Interviewer: The target is the Flavobacterium plasmid stabilization system protein ParE: MNVVISDEALNYLDDLIEILYKKEYFGFIESAEIYVTDIYDFIFQNIKDFPSKKTPIPLNNFGSNYIFYNSNSRTTWYIFFEQKGSNYLITNILNNHCEEAKWL

The starting design is an antibody Fv: VH: EVQLVQSGAEVKKPGESLKISCKGSGYDFDQDSIGWVRQMPGKGLEWMGLIFIYQSKTEYSPSFQGQVTISADKSITTAYLQWSSLKASDTAMYYCARLHLPYGQTMDSWGQGTLVTVSS VL: DIVMTQTPLSSPVTLGQPASISCRSSQSLLDIFGNTFLSWLQQRPGQPPRLLIYEVSNRFSGVPDRFSGSGAGTDFTLKISRVEAEDVGVYYCMQESHTPHTFGGGTKVEIK

Predicted starting complex, target first:
């Protein structure tokens, strides 16, 4: 099994650490790093085994399939990907607070 | 049509165990969460906690942490609320509700309630 | 825990007249993503709660347009423009912006 994160998704996750710290969601940058690490861990531990969902047609440009991660009762992270055999490409990540999530 | 159907009313004695159920239908059960709400006789609503079905992960209100167990069985689209040892103060109506993500994780569908009566 | 304070506790209303219910939170419900997860529920006598309004001002499907929600930050209002007999019950605000989720104490609407 080979899991690759696209540059777009990787940059989003890196930027998220800074945003969470700067907006004072966490008092320490290490807490923001742990939060984002939990998203990475979810992807690598579950992309093969969790039942993936087919991406709704309005969101086709994000990826063919997705899994999702409930970080807490307020926030869900949607992880879009393409699969060929045992290879997975993570193509986009968004949360339930954006306008696109209405389709999910 | 989204439906949440709860198990029937229970009459119990203090110290007994209990597991009540909430069966979901009409939607993709693991897409959303199931929350539990207590309403004591003549009182308002109290948030107990929820389960994220997809991950089998629970969150509890601090007031209920360690007091109840929330669980689910995806294969029969059913969530559960259980006590290992009931107290008279557990006498209440218990509701399950679906937290649907497009509505800001708001409780958009509710079960009919399960009345639990605990008395000596 | 976020305390949600509703006023009035009881709202007797003449049929066809407006009703207004206030809900105040002990902290802002605006989150860092710009969302405000404040909902209004109706519980008719002997029935489970049902969703009326989500995210402050959005009417849930099937809810009559005489119900409207407004507010921001810590102050929120549910209005019924013309109260009908079927509107009798207890109304709750609920916040989901902070953990744990919390409810207001309820406002009883009744026909006088």
């Amino acid at each position: 099994m080979n899991v690759v994160i696209s540059d777009e998704a990787l940059n989003y996750l890196d930027d998220l650490i800074e945003i969470l710290y700067k907006k004072e969601y966490f008092g320490f940058i290490e807490s923001a790093e742990i939060y984002v690490t939990d998203i990475y861990d979810f992807i690598f531990q579950n992309i093969k085994d969790f039942p993936s969902k087919k991406t709704p047609i309005p969101l086709n440009n994000f990826g063919s399939n997705y899994i999702f991660y409930n970080s807490n009762s307020r926030t869900t992270w949607y992880i879009f990907f393409e699969q060929k055999g045992s290879n997975y490409l993570i193509t986009n990540i968004l949360n339930n607070h954006c306008e696109e999530a209405k389709w999910l | 049509e989204v439906q949440l159907v709860q198990s029937g009313a229970e009459v119990k004695k203090p110290g007994e165990s209990l597991k009540i159920s909430c069966k979901g239908s009409g939607y993709d059960f693991d897409q959303d969460s199931i929350g539990w709400v207590r309403q004591m006789p003549g009182k308002g609503l109290e948030w107990m906690g929820l389960i994220f079905i997809y991950q089998s992960k629970t969150e509890y209100s601090p007031s209920f942490q360690g007091q109840v167990t929330i669980s689910a069985d995806k294969s029969i689209t059913t969530a559960y609320l259980q006590w290992s040892s009931l107290k008279a103060s557990d006498t209440a109506m218990y509701y399950c509700a679906r937290l649907h993500l497009p509505y800001g994780q708001t409780m958009d569908s509710w079960g009919q309630g399960t009345l639990v009566t605990v008395s000596s | 825990d976020i305390v949600m304070t509703q006023t009035p506790l009881s709202s007797p209303v003449t049929l066809g007249q407006p009703a207004s219910i206030s809900c105040r939170s002990s902290q802002s419900l605006l989150d860092i993503f710009g969302n405000t997860f404040l909902s209004w529920l109706q519980q008719r006598p002997g029935q489970p709660p049902r969703l009326l309004i989500y995210e402050v001002s959005n009417r849930f499907s099937g809810v009559p347009d005489r119900f409207s929600g407004s507010g921001a930050g810590t102050d929120f209002t549910l209005k019924i423009s013309r109260v009908e007999a079927e509107d009798v019950g207890v109304y709750y605000c609920m916040q989901e912006s902070h953990t744990p989720h919390t409810f207001g104490g309820g406002t009883k609407v009744e026909i006088k």

How does it sit?

Designer: Every structure and outcome here comes from prediction rather than measurement. Numbering is sequential along each chain. Heavy-chain CDR-H1 pairs two aspartates with target Lys53, while CDR-H2 lies along target Ile67 to Ser73. CDR-H3 and light-chain CDR-L3 meet around target Arg74, and CDR-L1 covers target His97.

Interviewer: In which direction does heavy-chain lysine 57 to glutamate push binding?

Designer: Downward, in the prediction. The lysine hydrogen-bonds to the backbone of target Asn70 and Ser71. The mutant has no reliable pose, but glutamate cannot donate such bonds, which may explain the drop.

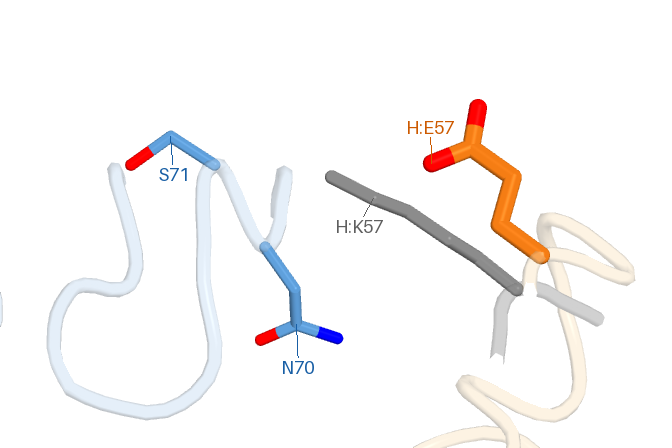
Heavy-chain lysine 57 to glutamate, with the old side chain gray, the new one orange, and target Asn70 and Ser71 blue. Here and below, any dashes link polar atoms that lie close in one sampled model; the discussion ignores those that don't recur across predictions.

Interviewer: Assume heavy-chain tyrosine 54 to arginine is introduced. Is binding predicted to drop?

Designer: Yes, it's predicted to drop. This CDR-H2 tyrosine rests against target Phe50, Pro51, Ile67 and Phe68 and hydrogen-bonds to that proline's backbone. Arginine's placement is uncertain, but a flexible, charged side chain probably suits this hydrophobic patch poorly.

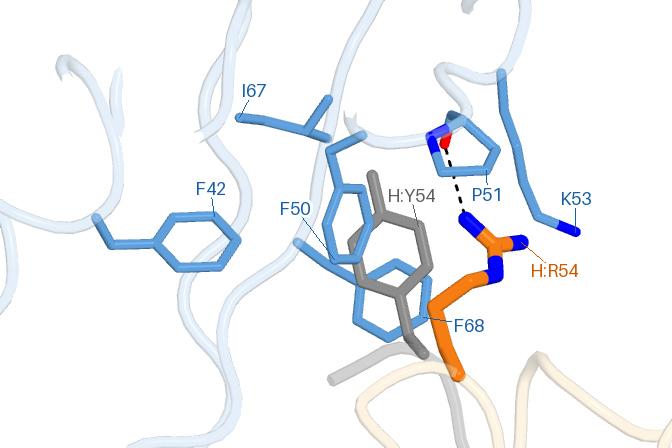
Heavy-chain tyrosine 54 to arginine, with target Phe50, Pro51, Ile67 and Phe68.

Interviewer: How would you describe the impact of heavy-chain tyrosine 54 to tryptophan?

Designer: Negative, the prediction suggests. No dependable structure emerges, so I can only infer that the larger ring fits the patch less well, or that the hydroxyl is missed.

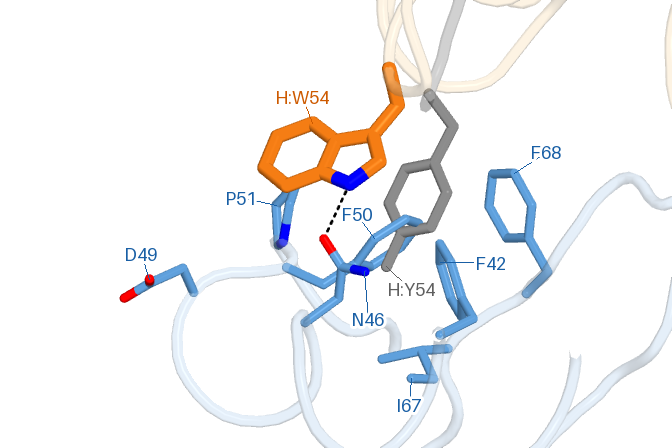
Heavy-chain tyrosine 54 to tryptophan, with target Phe42, Phe50, Pro51 and Phe68.

Interviewer: Is light-chain threonine 99 to aspartate something I'd regret ordering?

Designer: No, predicted binding improves greatly, and this design becomes the parent for subsequent mutations. The CDR-L3 threonine only grazes target Ser73. Aspartate hydrogen-bonds to it and forms a salt bridge with target Arg74, a charge pairing that likely drives the gain. Heavy-chain Leu101 also gains contact with both, while heavy-chain Gln105 lets go of the arginine.

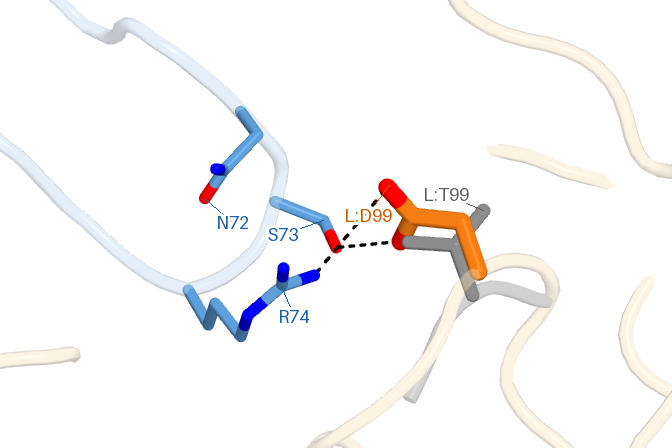
Light-chain threonine 99 to aspartate, with target Ser73 and Arg74.

Interviewer: Which way does heavy-chain proline 102 to tyrosine move binding?

Designer: Downward, as modelled. The CDR-H3 proline touches target Ala101, and tyrosine reaches target Lys102 as well, although heavy-chain Tyr54 loses contact with target Lys53. The contacts don't clearly explain the decline; perhaps proline's rigidity helps shape the loop.

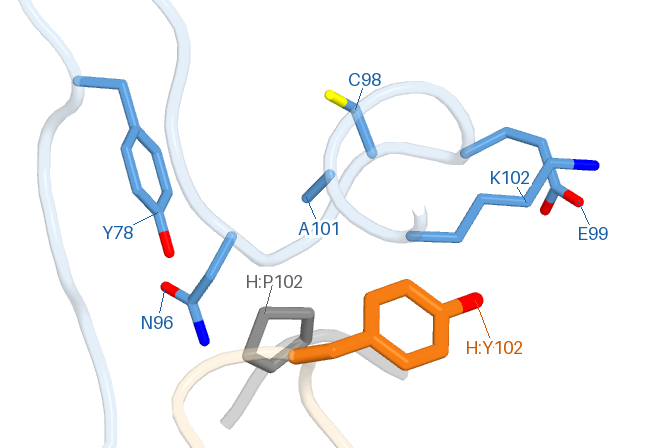
Heavy-chain proline 102 to tyrosine, with target Ala101 and Lys102.

Interviewer: Suppose we change heavy-chain glutamine 31 to tryptophan. Is binding expected to fall?

Designer: Yes, a steep fall is expected. This CDR-H1 glutamine hydrogen-bonds to target Tyr66. Tryptophan can't be placed with confidence, but its bulk may be hard to accommodate where a slender polar side chain fits.

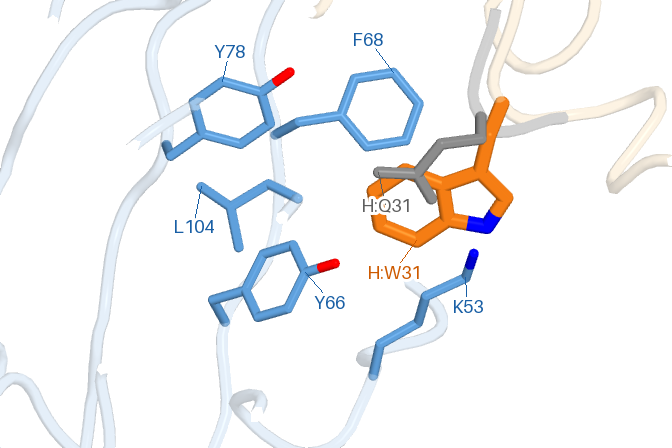
Heavy-chain glutamine 31 to tryptophan, with target Tyr66, Phe68 and Leu104.

Interviewer: What is the impact of light-chain aspartate 99 to leucine?

Designer: Strongly negative, by the prediction. The resulting pose is uncertain, but leucine can supply neither the hydrogen bond to target Ser73 nor the salt bridge to target Arg74. That suggests this site rewards aspartate's polarity and charge more than filled space.

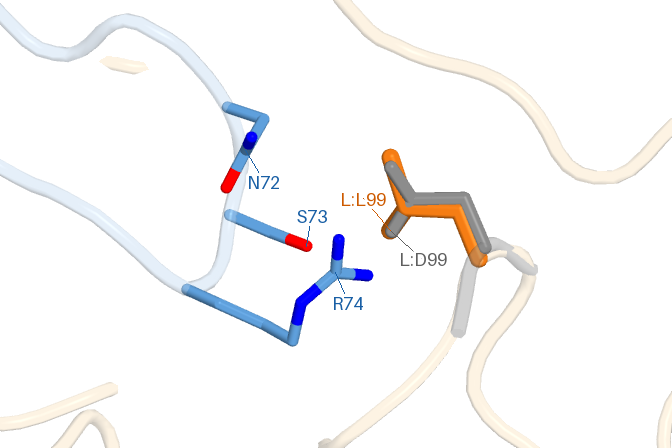
Light-chain aspartate 99 to leucine, with target Ser73 and Arg74.

Interviewer: Would I regret ordering heavy-chain tyrosine 54 to serine?

Designer: Probably; computed binding gets much worse. In the parent, tyrosine covers the hydrophobic patch and also touches target Lys53. There is no trustworthy pose for serine, which keeps a hydroxyl but is presumably too short to span that surface.

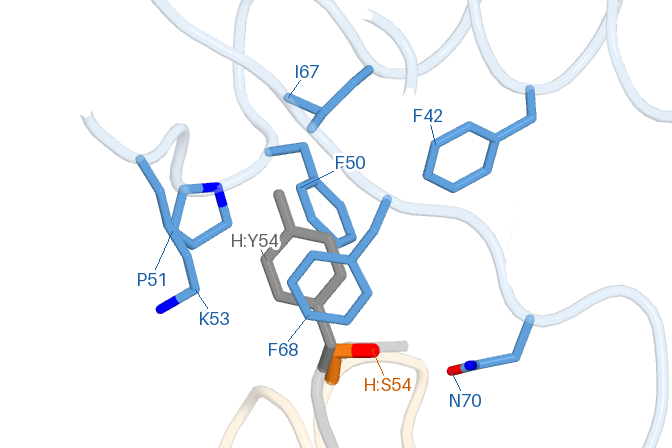
Heavy-chain tyrosine 54 to serine, with target Phe50, Pro51, Lys53 and Phe68.

Interviewer: In which direction does light-chain asparagine 35 to serine push binding?

Designer: Upward, in the prediction, so it joins light-chain Asp99 in the parent. Both side chains touch and hydrogen-bond to target His97. The gains are elsewhere in CDR-L1: the backbone of light-chain Ile32 hydrogen-bonds to target Lys23, and light-chain Phe33 meets target Leu16. The smaller residue may let the loop settle closer, although heavy-chain Leu101 loses contact with target Ser73.

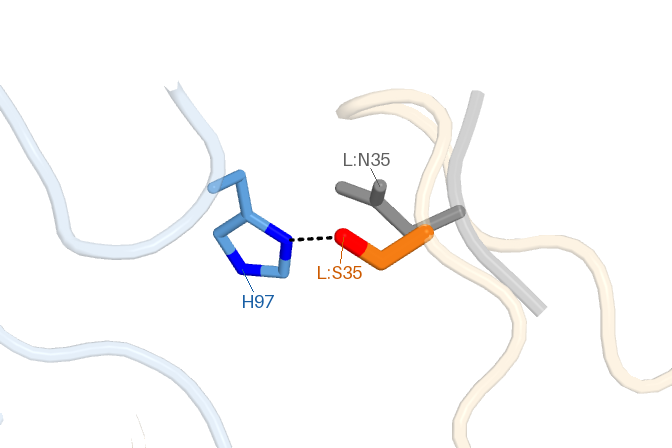
Light-chain asparagine 35 to serine, with target His97.

Interviewer: Assume heavy-chain aspartate 30 to asparagine goes in. Does predicted binding drop?

Designer: Yes, it's predicted to drop sharply. The salt bridge with target Lys53 disappears, and asparagine merely brushes target Phe68. Heavy-chain Gln31 and Tyr54 also lose their hydrogen bonds to target Tyr66 and Pro51, respectively. Since size hardly changes, the charge seems to anchor this whole neighbourhood.

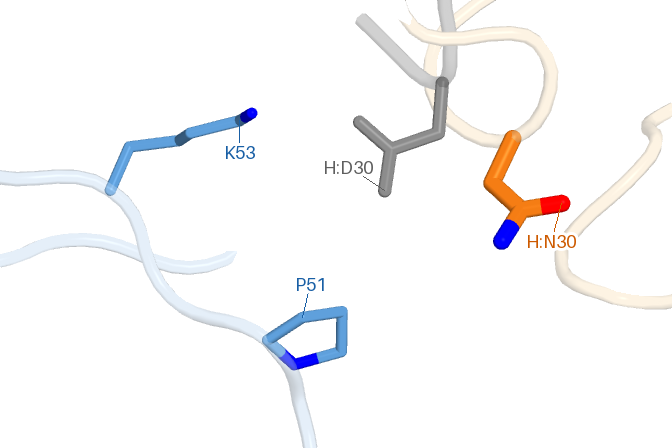
Heavy-chain aspartate 30 to asparagine, with target Pro51 and Lys53.

Interviewer: How would you describe the effect of heavy-chain tyrosine 54 to valine?

Designer: Very negative, as computed. Valine still touches target Phe50, Pro51 and Phe68, but gives up target Lys53, Ile67 and the backbone hydrogen bond. Taken with arginine, tryptophan and serine, this suggests the site needs tyrosine's particular combination of ring size, reach and hydroxyl.

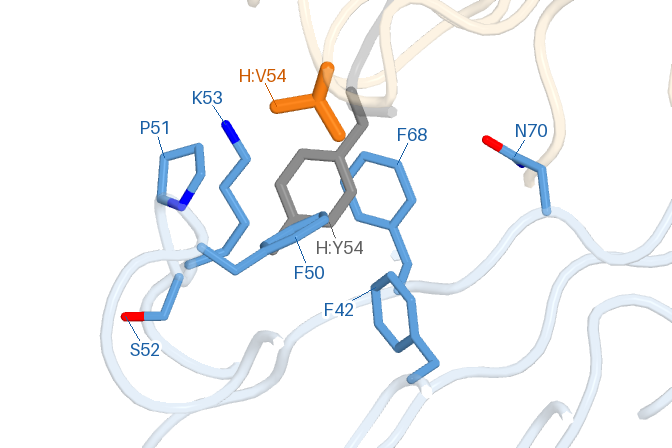
Heavy-chain tyrosine 54 to valine, with target Phe50, Pro51 and Phe68.

Interviewer: Is heavy-chain glutamine 31 to tyrosine an order I'd regret?

Designer: Probably; predicted binding is far weaker. The parent's glutamine hydrogen-bonds to target Tyr66 and the backbone of target Leu104. Tyrosine instead lies against target Pro51, Lys53 and Phe68, bonding to the proline's backbone. Heavy-chain Tyr54 loses its own bond there, and heavy-chain Asp30 loses its salt bridge. The new ring appears to compete with its neighbours.

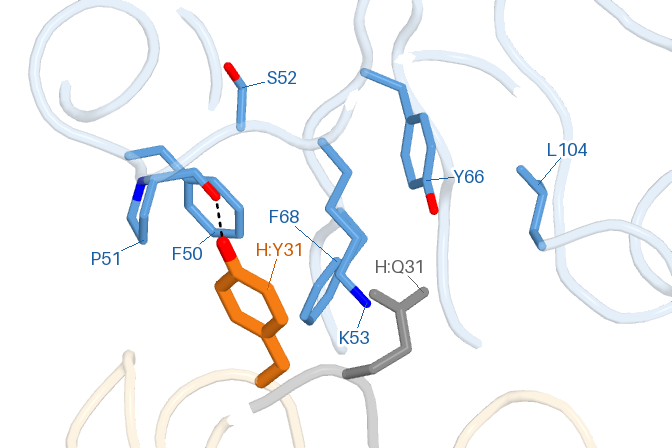
Heavy-chain glutamine 31 to tyrosine, with target Pro51, Lys53, Tyr66 and Phe68.

Interviewer: Where does heavy-chain aspartate 28 to tryptophan send binding?

Designer: Far downward, as modelled. The mutation trades a salt bridge with target Lys53 for packing against target Pro51, Lys53 and Phe68. The heavy-chain Asp30 salt bridge goes too, as do the hydrogen bonds to target Tyr66 and Pro51. Lost charge and added bulk could both contribute.

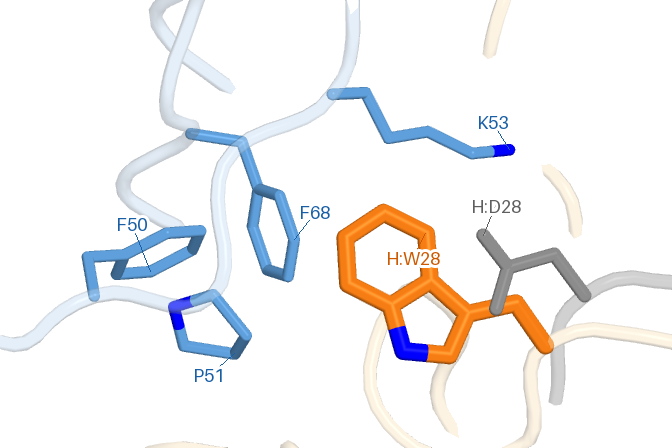
Heavy-chain aspartate 28 to tryptophan, with target Pro51, Lys53 and Phe68.

Interviewer: Suppose we change heavy-chain tyrosine 103 to phenylalanine. Is binding predicted to drop?

Designer: No, it's predicted to stay about level, and the parent keeps tyrosine. That CDR-H3 residue touches target Glu99 and Lys102, whereas phenylalanine touches only the lysine. The hydroxyl and the glutamate contact seem to add little.

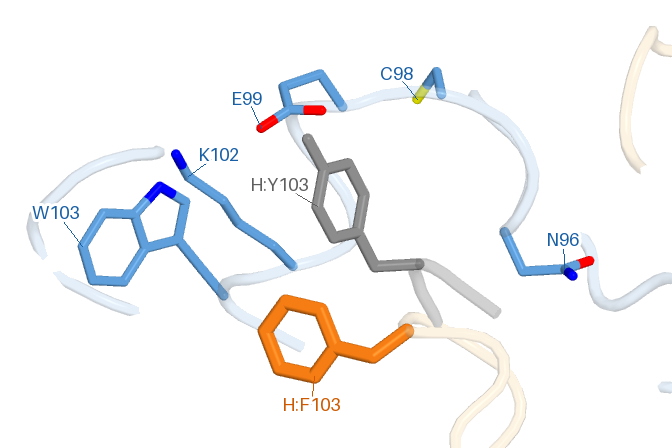
Heavy-chain tyrosine 103 to phenylalanine, with target Glu99 and Lys102.

Interviewer: What impact does light-chain histidine 101 to tyrosine have?

Designer: A negative one, according to the prediction. Both residues rest against target Ser73 from CDR-L3, but the hydrogen bond shifts from the serine's side chain to its backbone. The longer residue may fit less comfortably, though the contacts don't settle the cause.

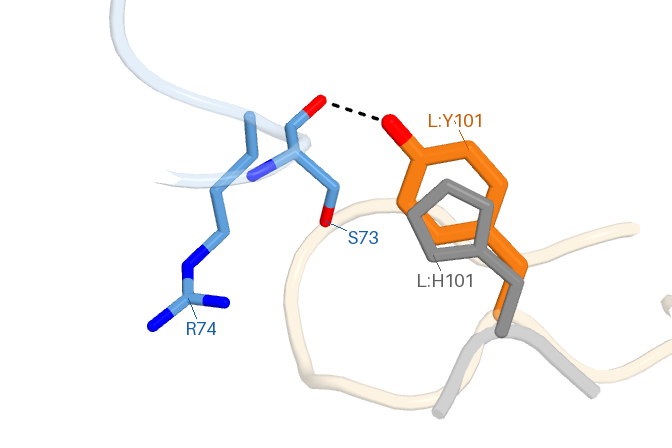
Light-chain histidine 101 to tyrosine, with target Ser73 and Arg74.

Interviewer: Which design comes out best overall?

Designer: The one combining light-chain threonine 99 to aspartate and light-chain asparagine 35 to serine. Its predicted binding is far better than the starting design's, with moderate confidence in the modelled interface.

Its sequence is: VH: EVQLVQSGAEVKKPGESLKISCKGSGYDFDQDSIGWVRQMPGKGLEWMGLIFIYQSKTEYSPSFQGQVTISADKSITTAYLQWSSLKASDTAMYYCARLHLPYGQTMDSWGQGTLVTVSS VL: DIVMTQTPLSSPVTLGQPASISCRSSQSLLDIFGSTFLSWLQQRPGQPPRLLIYEVSNRFSGVPDRFSGSGAGTDFTLKISRVEAEDVGVYYCMQESHDPHTFGGGTKVEIK

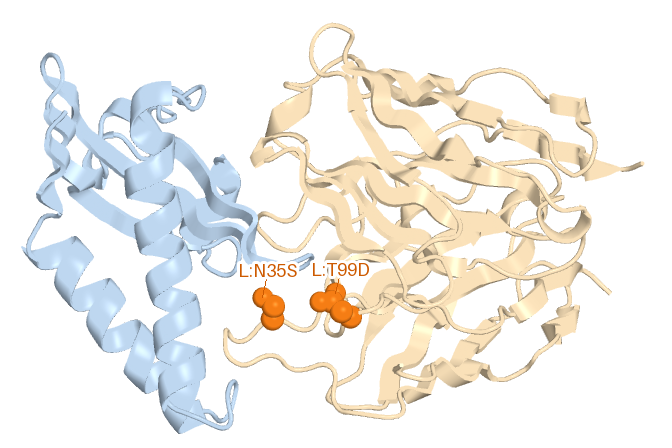
The whole final complex, with the target pale blue, the binder pale orange, and the side chains that differ from the start as orange spheres.

Interviewer: What does this target want from a binder?

Designer: The predictions favor acidic partners for two basic residues: heavy-chain Asp28 and Asp30 for target Lys53, and light-chain Asp99 for target Arg74. They favor heavy-chain Tyr54 on the hydrophobic patch around target Phe50 and Phe68. Elsewhere they prefer modestly sized hydrogen-bonding residues: heavy-chain Gln31 at target Tyr66, light-chain Ser35 at target His97, and light-chain His101 at target Ser73.

They tolerate phenylalanine at heavy-chain 103, but argue against removing those acidic charges, replacing heavy-chain Tyr54 or reversing the charge of heavy-chain Lys57. They also disfavor large aromatics at heavy-chain 28, 31 and 102, where any modelled extra packing comes at the expense of existing contacts.